# Fitting a minibinder to an HPt domain

How can a small, highly charged protein cover a greasy helix, pair with an exposed strand and accommodate the charges nearby? That is the problem posed by this site on an HPt domain-containing protein from Pseudovibrio exalbescens. Nothing here is measured in a lab: the structures are modelled, and each outcome is a computed verdict on the interface.

Target sequence: MIWKKNHFTALLDLLLTGLCDCIRDYFLSAVILDLPHLERVTFEDRSLQREVLTLFCTQLGAHLVRLGVGVDDDELLELLHTIKGAARGVGAVALAECVADEESRCRAGQSCRMERVSSVAVQTQQAIEHRLAALS

Starting binder, 69 residues: SEEEEEEEEMADMRKVARAFKRLVRERMESLTPDKIARLLDALRKLQDSDDDEVSAEAVMDAIESVLDQ

Here is the predicted structure of the unmutated complex.
């Protein structure tokens, strides 16, 4: 493929956008998933890491479905506590922090901001999917 | 037509951009500010050359050369 030089600016725009997207996704993933912690708890074993992350994503998905259909206040607190513990275990630090905040709000009689929990959970799943692709 | 040729060029450019993103993702852990600066410099040299045409192979070779250093 050969391009005229006056059209090269369009290619540069695409390349720069792509580079920025890759860098942003990488740094967002690092803020969301604590890789040093994850490597420590999986004994730097890539196969174990894959299994732990896959299990976590499966369980997180099930928890999000339960949250979406609605649960009473006691079940909500139990579910948030469960998600928090699992997130801390794998190093999903953004999700653990988000859920800890919402758990505290619920205990103080405030409503749970489910859109916030869902948003951070999606970001966490995306970061884990990116990590699993990197382990391949 | 001119519109059809531009759409084909944009489609080809998007293919190159997708390949570039794959290369960057694969090498993300070794990507340094120095490599980014060298990558931008290599692309600038292609842009600033006296040739009135540029090949996809020349672009990808320049990218791979920097990323694999």
């Amino acid at each position: 493929m050969i391009w005229k030089k006056n059209h090269f600016t369009a290619l540069l725009d695409l390349l720069l956008t792509g580079l920025c997207d890759c860098i942003r996704d990488y740094f967002l993933s690092a803020v969301i998933l604590d890789l040093p912690h994850l490597e420590r708890v999986t004994f730097e074993d890539r196969s174990l890491q894959r299994e732990v992350l896959t299990l976590f994503c499966t369980q997180l998905g099930a928890h999000l479905v339960r949250l979406g259909v609605g649960v009473d206040d006691d079940e909500l607190l139990e579910l948030l506590h469960t998600i928090k513990g699992a997130a801390r275990g794998v190093g999903a630090v953004a999700l653990a922090e988000c859920v800890a905040d919402e758990e505290s709000r619920c205990r103080a009689g405030q409503s749970c901001r489910m859109e916030r929990v869902s948003s951070v959970a999606v970001q966490t799943q995306q970061a884990i999917e990116h990590r699993l692709a990197a382990l391949s | 037509s001119e519109e059809e040729e531009e759409e084909e060029e944009m489609a080809d450019m998007r293919k190159v951009a997708r390949a570039f993103k794959r290369l960057v993702r694969e090498r993300m852990e070794s990507l340094t500010p120095d490599k980014i600066a060298r990558l931008l410099d290599a692309l600038r040299k292609l842009q600033d050359s006296d040739d009135d045409e540029v090949s996809a192979e020349a672009v990808m070779d320049a990218i791979e050369s920097v990323l694999d250093q």

Each round alters the current lead, initially the starting binder, and is compared with it. Target residues are always marked as such; all others are the binder's.

## The binder's first helix

Q: In round 1, V16 rests on target W3 and L11, and M28 on target I23 and Y26. What does V16->F/M28->I do?

A: The variant scores above the start and becomes the current lead. F16 keeps both partners and adds target L15, while I28 keeps the methionine's contacts. The ring plausibly covers more nonpolar surface, though neither swap is tested alone.

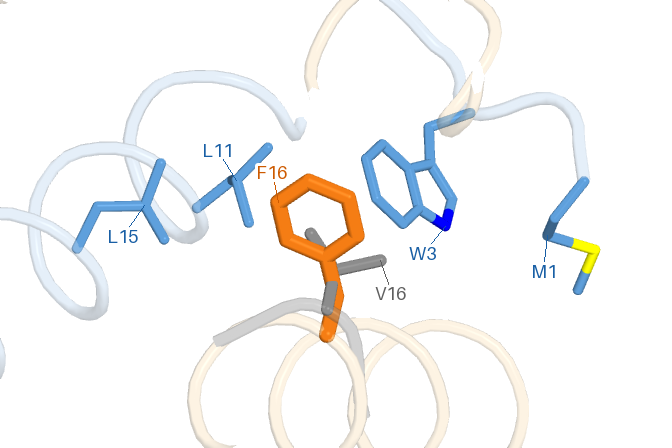
V16->F beside target W3, L11 and L15, with the old side chain gray, the new one orange and target residues blue. The close-ups each come from a single predicted structure, whose polar contacts are dashed; the description keeps to bonds found in a majority of the models.

Q: K21 lies against target G18 and C22 and forms a salt bridge with target D21, while R27 has no steady partner. How does round 2, K21->R/R27->N, fare?

A: It scores about level, so the lead stays. Arginine reproduces the lysine's contacts, and N27 finds no partner either. Either positive side chain seems to serve at position 21.

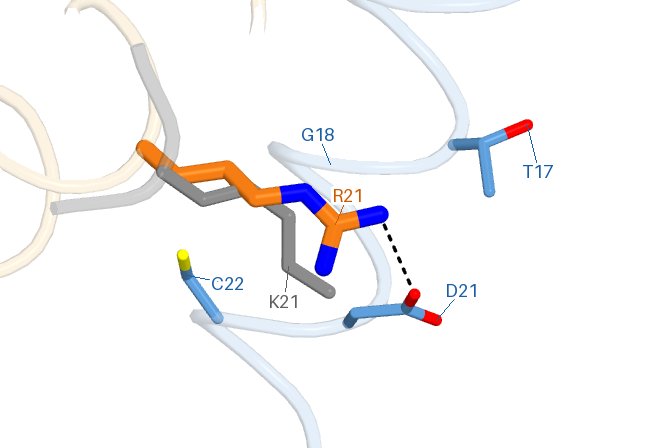
K21->R near target G18, D21 and C22.

## The target's leucine face and its edges

Q: Round 3 is E26->R/E29->V/L43->F/Q47->F. E26 has no steady contact, and E29 touches target Y26 and forms a salt bridge with target R131. L43 meets target L12 and L15; Q47 meets target F8 and L12, with a backbone hydrogen bond to target K5. What happens?

A: This design is predicted to bind far better and takes over as lead. F43 adds target L16, F47 sits against target F8, and V29 settles on target L35, P36 and E39. R26 hydrogen-bonds to the backbone of target A134 and S136, although it lies against the like-charged target R46. Broader hydrophobic coverage is a likely reason, but the credit belongs to the set.

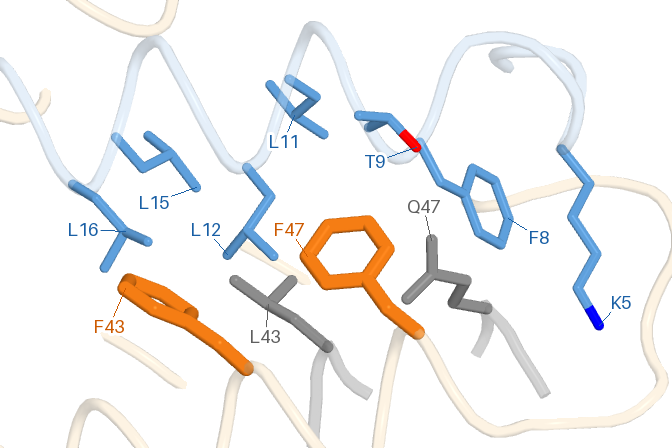
Q47->F and L43->F among target F8, L12, L15 and L16.

Q: M13 contacts target W3, H7 and L11, whereas R14 only grazes target L14. What comes of M13->A/R14->Y in round 4?

A: The prediction hardly moves, and the lead is kept. A13 retains only target L11, while Y14 leans on target L14. Either both positions are forgiving, or a gain offsets a loss.

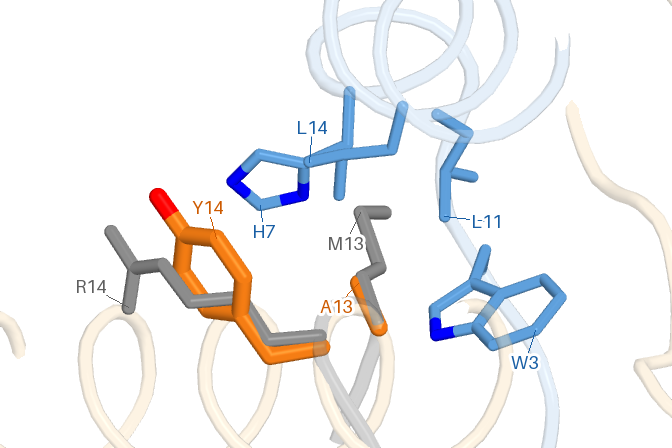
M13->A and R14->Y with target W3, H7, L11 and L14.

Q: Round 5 tries E9->D/M13->I/F20->W/I36->R. E9 touches target W3 and hydrogen-bonds to target H7 and the backbone of target K4. M13 meets target W3, H7 and L11, F20 covers target L15 and L19, and I36 brushes target L19 and I23. What is the result?

A: It scores far below the lead and is dropped. D9 loses the hydrogen bonds, I13 and W20 keep their predecessors' partners, and W20 also bonds to the backbone of target L15. R36 brings a charge against target I23. That charge, or tryptophan's bulk, may suit this nonpolar patch poorly.

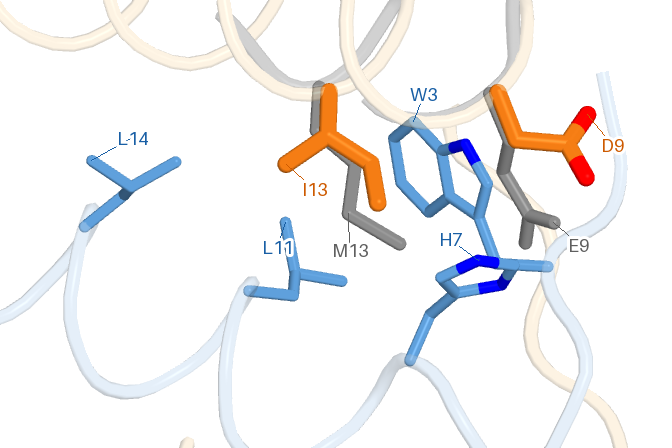
M13->I and E9->D near target W3, H7 and L11, with the old binder laid onto the new pose.

## The strand pairing and the first helix's far end

Q: R27 and P33 have no steady partners. V54 pairs backbones with target W3 and touches target W3 and F8. How does round 6, R27->N/P33->L/V54->L, compare?

A: It outperforms the lead in silico and replaces it. N27 hydrogen-bonds to target R46, L54 keeps the backbone pairing and target F8, and L33 makes no steady contact. The asparagine found no partner in round 2, so any benefit from it may depend on the swaps of round 3.

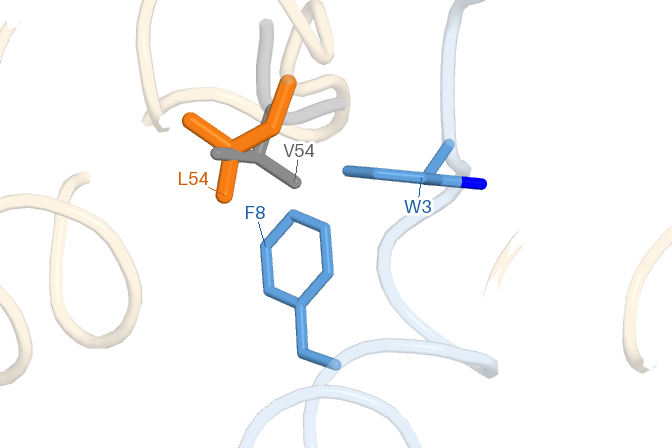
V54->L beside target W3 and F8.

Q: R26 lies against target R46, and F43 covers target L12, L15 and L16. What follows from R26->Q/F43->R in round 7?

A: The variant is predicted to bind far worse and is discarded. The model cannot place it reliably, so its contacts are unknown. Burying a charge among leucines is usually costly, making R43 the likelier cause.

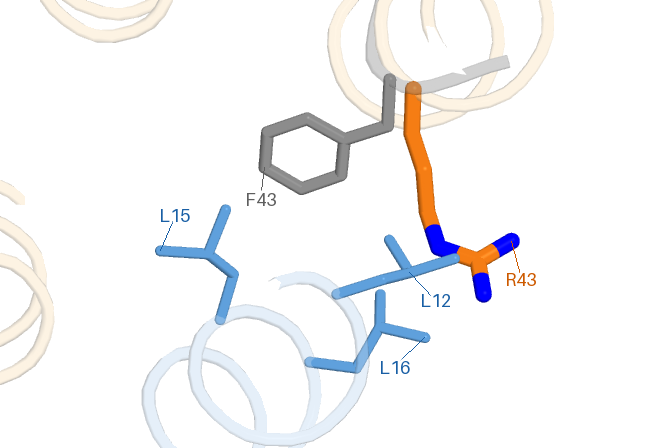
F43->R by target L12, L15 and L16, with the variant laid onto the earlier design's pose.

## Aromatic contacts and their neighbors

Q: Round 8 makes F16->K/R26->Y/F47->L. F16 touches target W3 and L15, R26 adjoins target R46, and F47 now spans target F8, L11, L12 and L15. Where does it land?

A: Below the lead, which stands. K16 merely skims target L11, and L47 loses target L11 and L15. Y26 contacts target R46 and L135, with a backbone hydrogen bond to the former. Thinner coverage of the leucine face probably outweighs the removal of a like-charge pair.

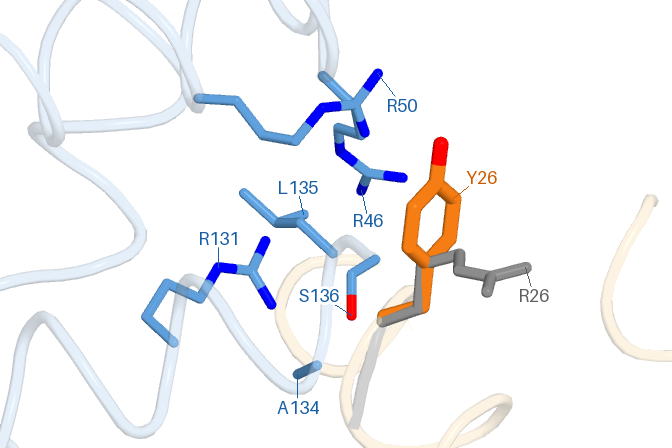
R26->Y near target R46, A134 and L135.

Q: E6 hydrogen-bonds to target H7, and F20 covers target L15 and L19. R25 touches target C22, with a backbone hydrogen bond to target R131, and D52 pairs backbones with target K5. What does round 9, E6->A/F20->L/R25->L/D52->H, bring?

A: It underperforms heavily in silico and is set aside. No dependable pose emerges. The swaps disturb several parts of the interface at once, so none can be singled out.

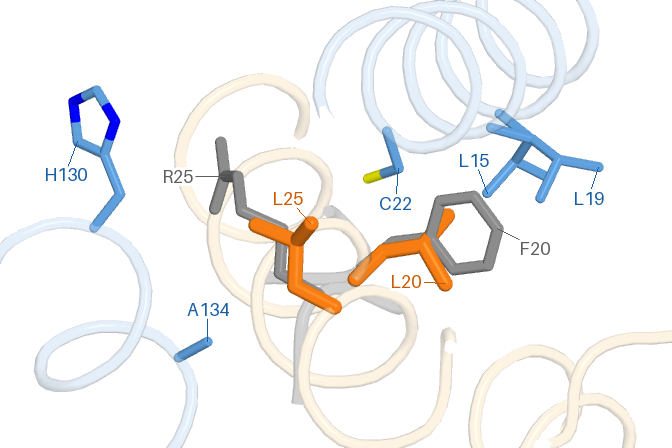
R25->L and F20->L with target L15, L19 and C22.

Q: A17 barely reaches target L14 and L15, V24 sits on target L19 and C22, and V29 on target L35, P36 and E39. How does A17->I/V24->A/V29->L do in round 10?

A: It scores far lower, leaving the lead in place. I17 presses on both leucines and L29 adds target Y26, but A24 loses target L19. The hydrogen bonds of R25 and N27 also vanish. Perhaps the larger side chains shift the helix while alanine leaves a gap.

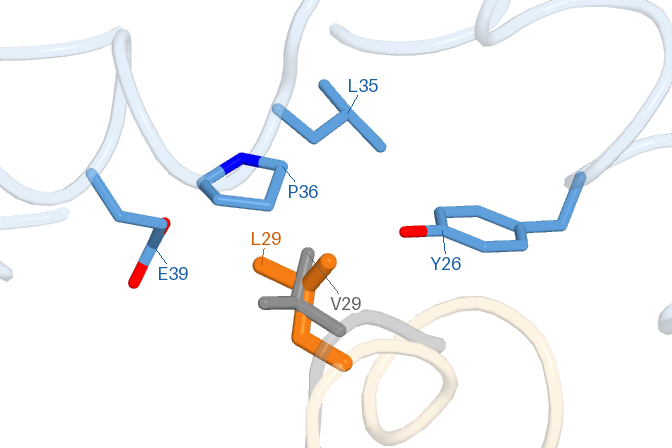
V29->L among target Y26, L35, P36 and E39.

Q: Round 11 is K21->R/V29->P/F43->L/F47->Q. K21 bridges to target D21, V29 meets target L35, P36 and E39, and both phenylalanines cover target leucines. What is the effect?

A: Predicted binding is far worse, and the variant is dropped. R21 keeps the bridge, as in round 2. P29 only grazes target Y26, L43 retains just target L12, and Q47 touches target F8 and K5 but no leucine. Much of the packing gained since the start is gone, which likely explains the fall.

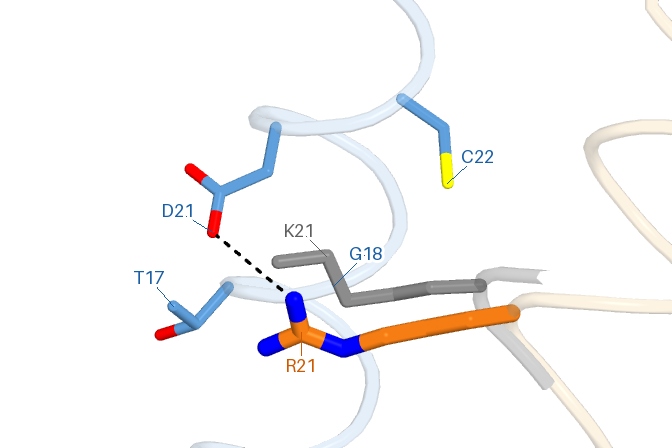
K21->R beside target G18, D21 and C22.

Q: F20 lies on target L15 and L19, and F47 on target F8, L11, L12 and L15. R26 adjoins target R46, to which N27 hydrogen-bonds. What about round 12, F20->Y/R26->L/N27->I/F47->Y?

A: This one scores far below the lead and is not kept. Its placement is too uncertain to read contacts from. Tyrosine hydroxyls may lack partners among the leucines, and isoleucine cannot supply asparagine's side-chain hydrogen bond.

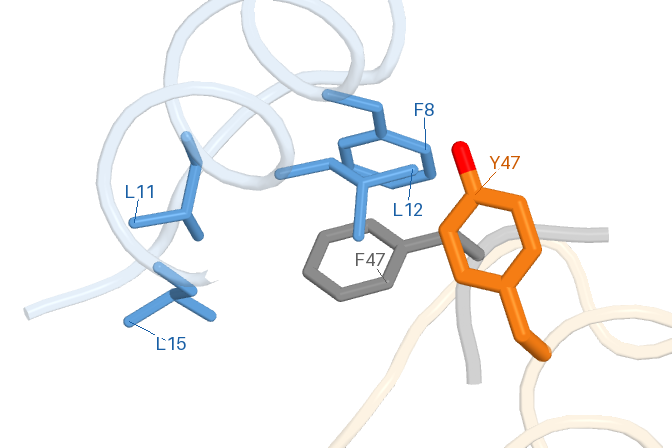
F47->Y by target F8, L11, L12 and L15, with the variant laid onto the earlier design's pose.

## The rim of the interface

Q: Round 13 applies E6->D/R14->A/R26->V/L54->A. E6 bonds to target H7, R14 touches target L14, R26 adjoins target R46, and L54 meets target F8 while pairing with target W3. How does it rank?

A: It is predicted to bind worse, so the lead holds. D6 touches target H7 without bonding, and A14 scarcely reaches target L14. V26 meets target A134 and makes a backbone bond to target R46, while A54 keeps both partners. Small packing losses may add up.

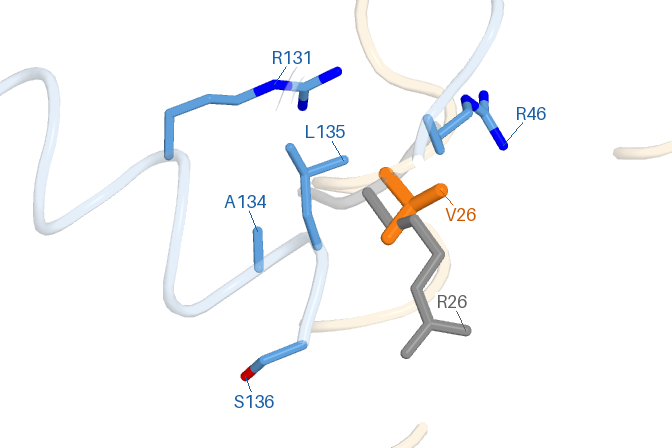
R26->V near target R46, A134 and S136.

Q: N27 hydrogen-bonds to target R46, E53 touches target I2 and forms a salt bridge with target K4, and L54 meets target W3 and F8. What does N27->R/E53->D/L54->V do in round 14?

A: It underperforms in silico and is left behind. R27 puts another positive charge near target R46, and the shorter D53 loses its bridge. V54 keeps its partners, but F47 slips off target L11 and L15. Poorer charge matching and looser packing could both contribute.

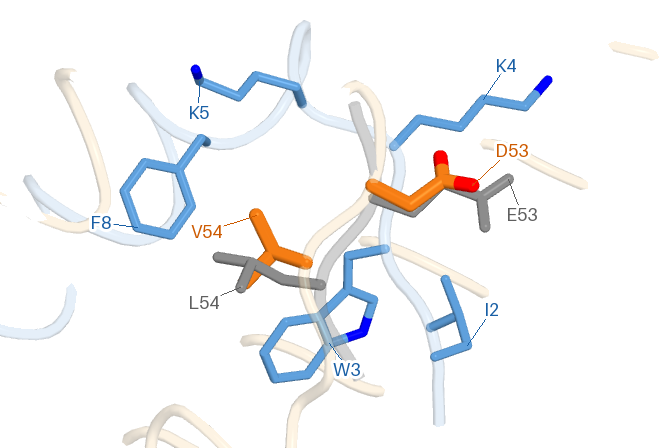
L54->V and E53->D beside target I2, W3, K4 and F8.

Q: R25 touches target C22 and has a backbone bond to target R131. V29 meets target L35, P36 and E39, and I36 brushes target I23. How does round 15, R25->Q/V29->K/I36->T, turn out?

A: The design scores far below the lead, which is retained. Q25 keeps only target C22, K29 moves to target Y26, and T36 grazes target L19. R26 also leaves target R46, suggesting that this end of the helix loses its seat.

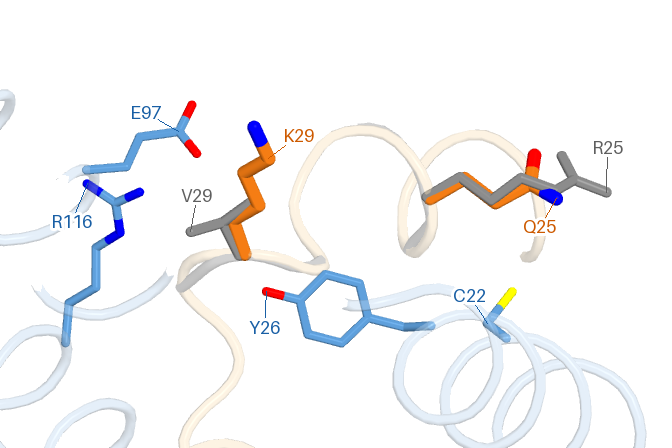
V29->K and R25->Q near target C22 and Y26, with the old binder laid onto the new pose.

Q: E6 and E9 hydrogen-bond to target H7, R14 touches target L14, and F16 meets target W3 and L15. What comes of E6->D/E9->D/R14->K/F16->L in round 16?

A: The predicted binding is essentially unchanged, and the lead stays. D6 keeps its bond, D9 touches target W3 and H7, K14 keeps target L14, and L16 retains only target W3. This stretch seems to tolerate swaps that preserve charge or hydrophobicity.

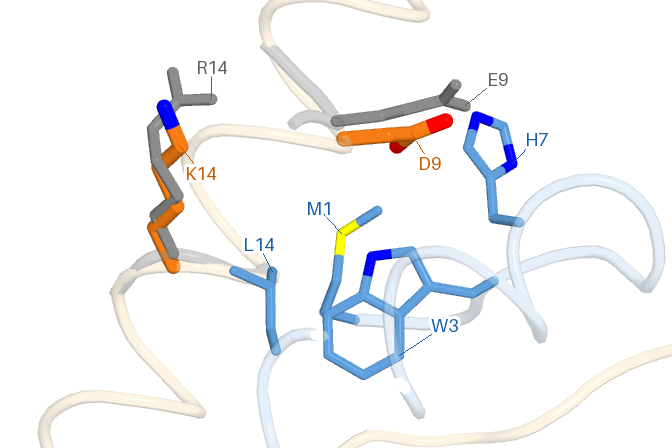
E9->D and R14->K with target W3, H7 and L14.

## What the target wants

The best design is that of round 6, which also carries the swaps of rounds 1 and 3. It is predicted to bind far better than the start, with a confidently modelled interface.

Its sequence: SEEEEEEEEMADMRKFARAFKRLVRRNIVSLTLDKIARLLDAFRKLFDSDDDELSAEAVMDAIESVLDQ

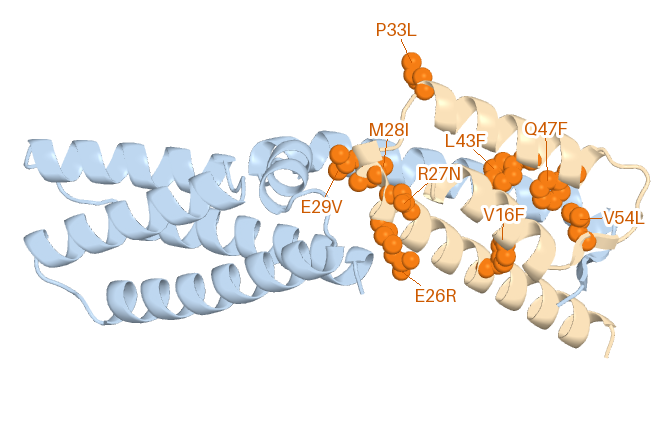
The whole final complex, with the target pale blue, the binder pale orange and side chains that differ from the start as orange spheres.

Because the swaps come in groups, individual preferences are inferences. The predictions favor phenylalanines at 20, 43 and 47 over the target's nonpolar face from F8 to L19, a hydrophobic residue at 16, and compact valines at 24 and 29.

At one end, they favor backbone pairing of binder residues 52, 54 and 56 with the target's first residues, with leucine at 54 and glutamate at 53 reaching target K4. At the other, they favor R25, R26 and a neutral hydrogen-bonding N27 beside target R46, though contacts leave R26's role unclear. Position 21 takes lysine or arginine opposite target D21, and 6, 9, 13 and 14 look more flexible.

The predictions disfavor charged or polar groups on the leucine face, smaller side chains at 43 and 47, and proline, lysine or leucine at 29.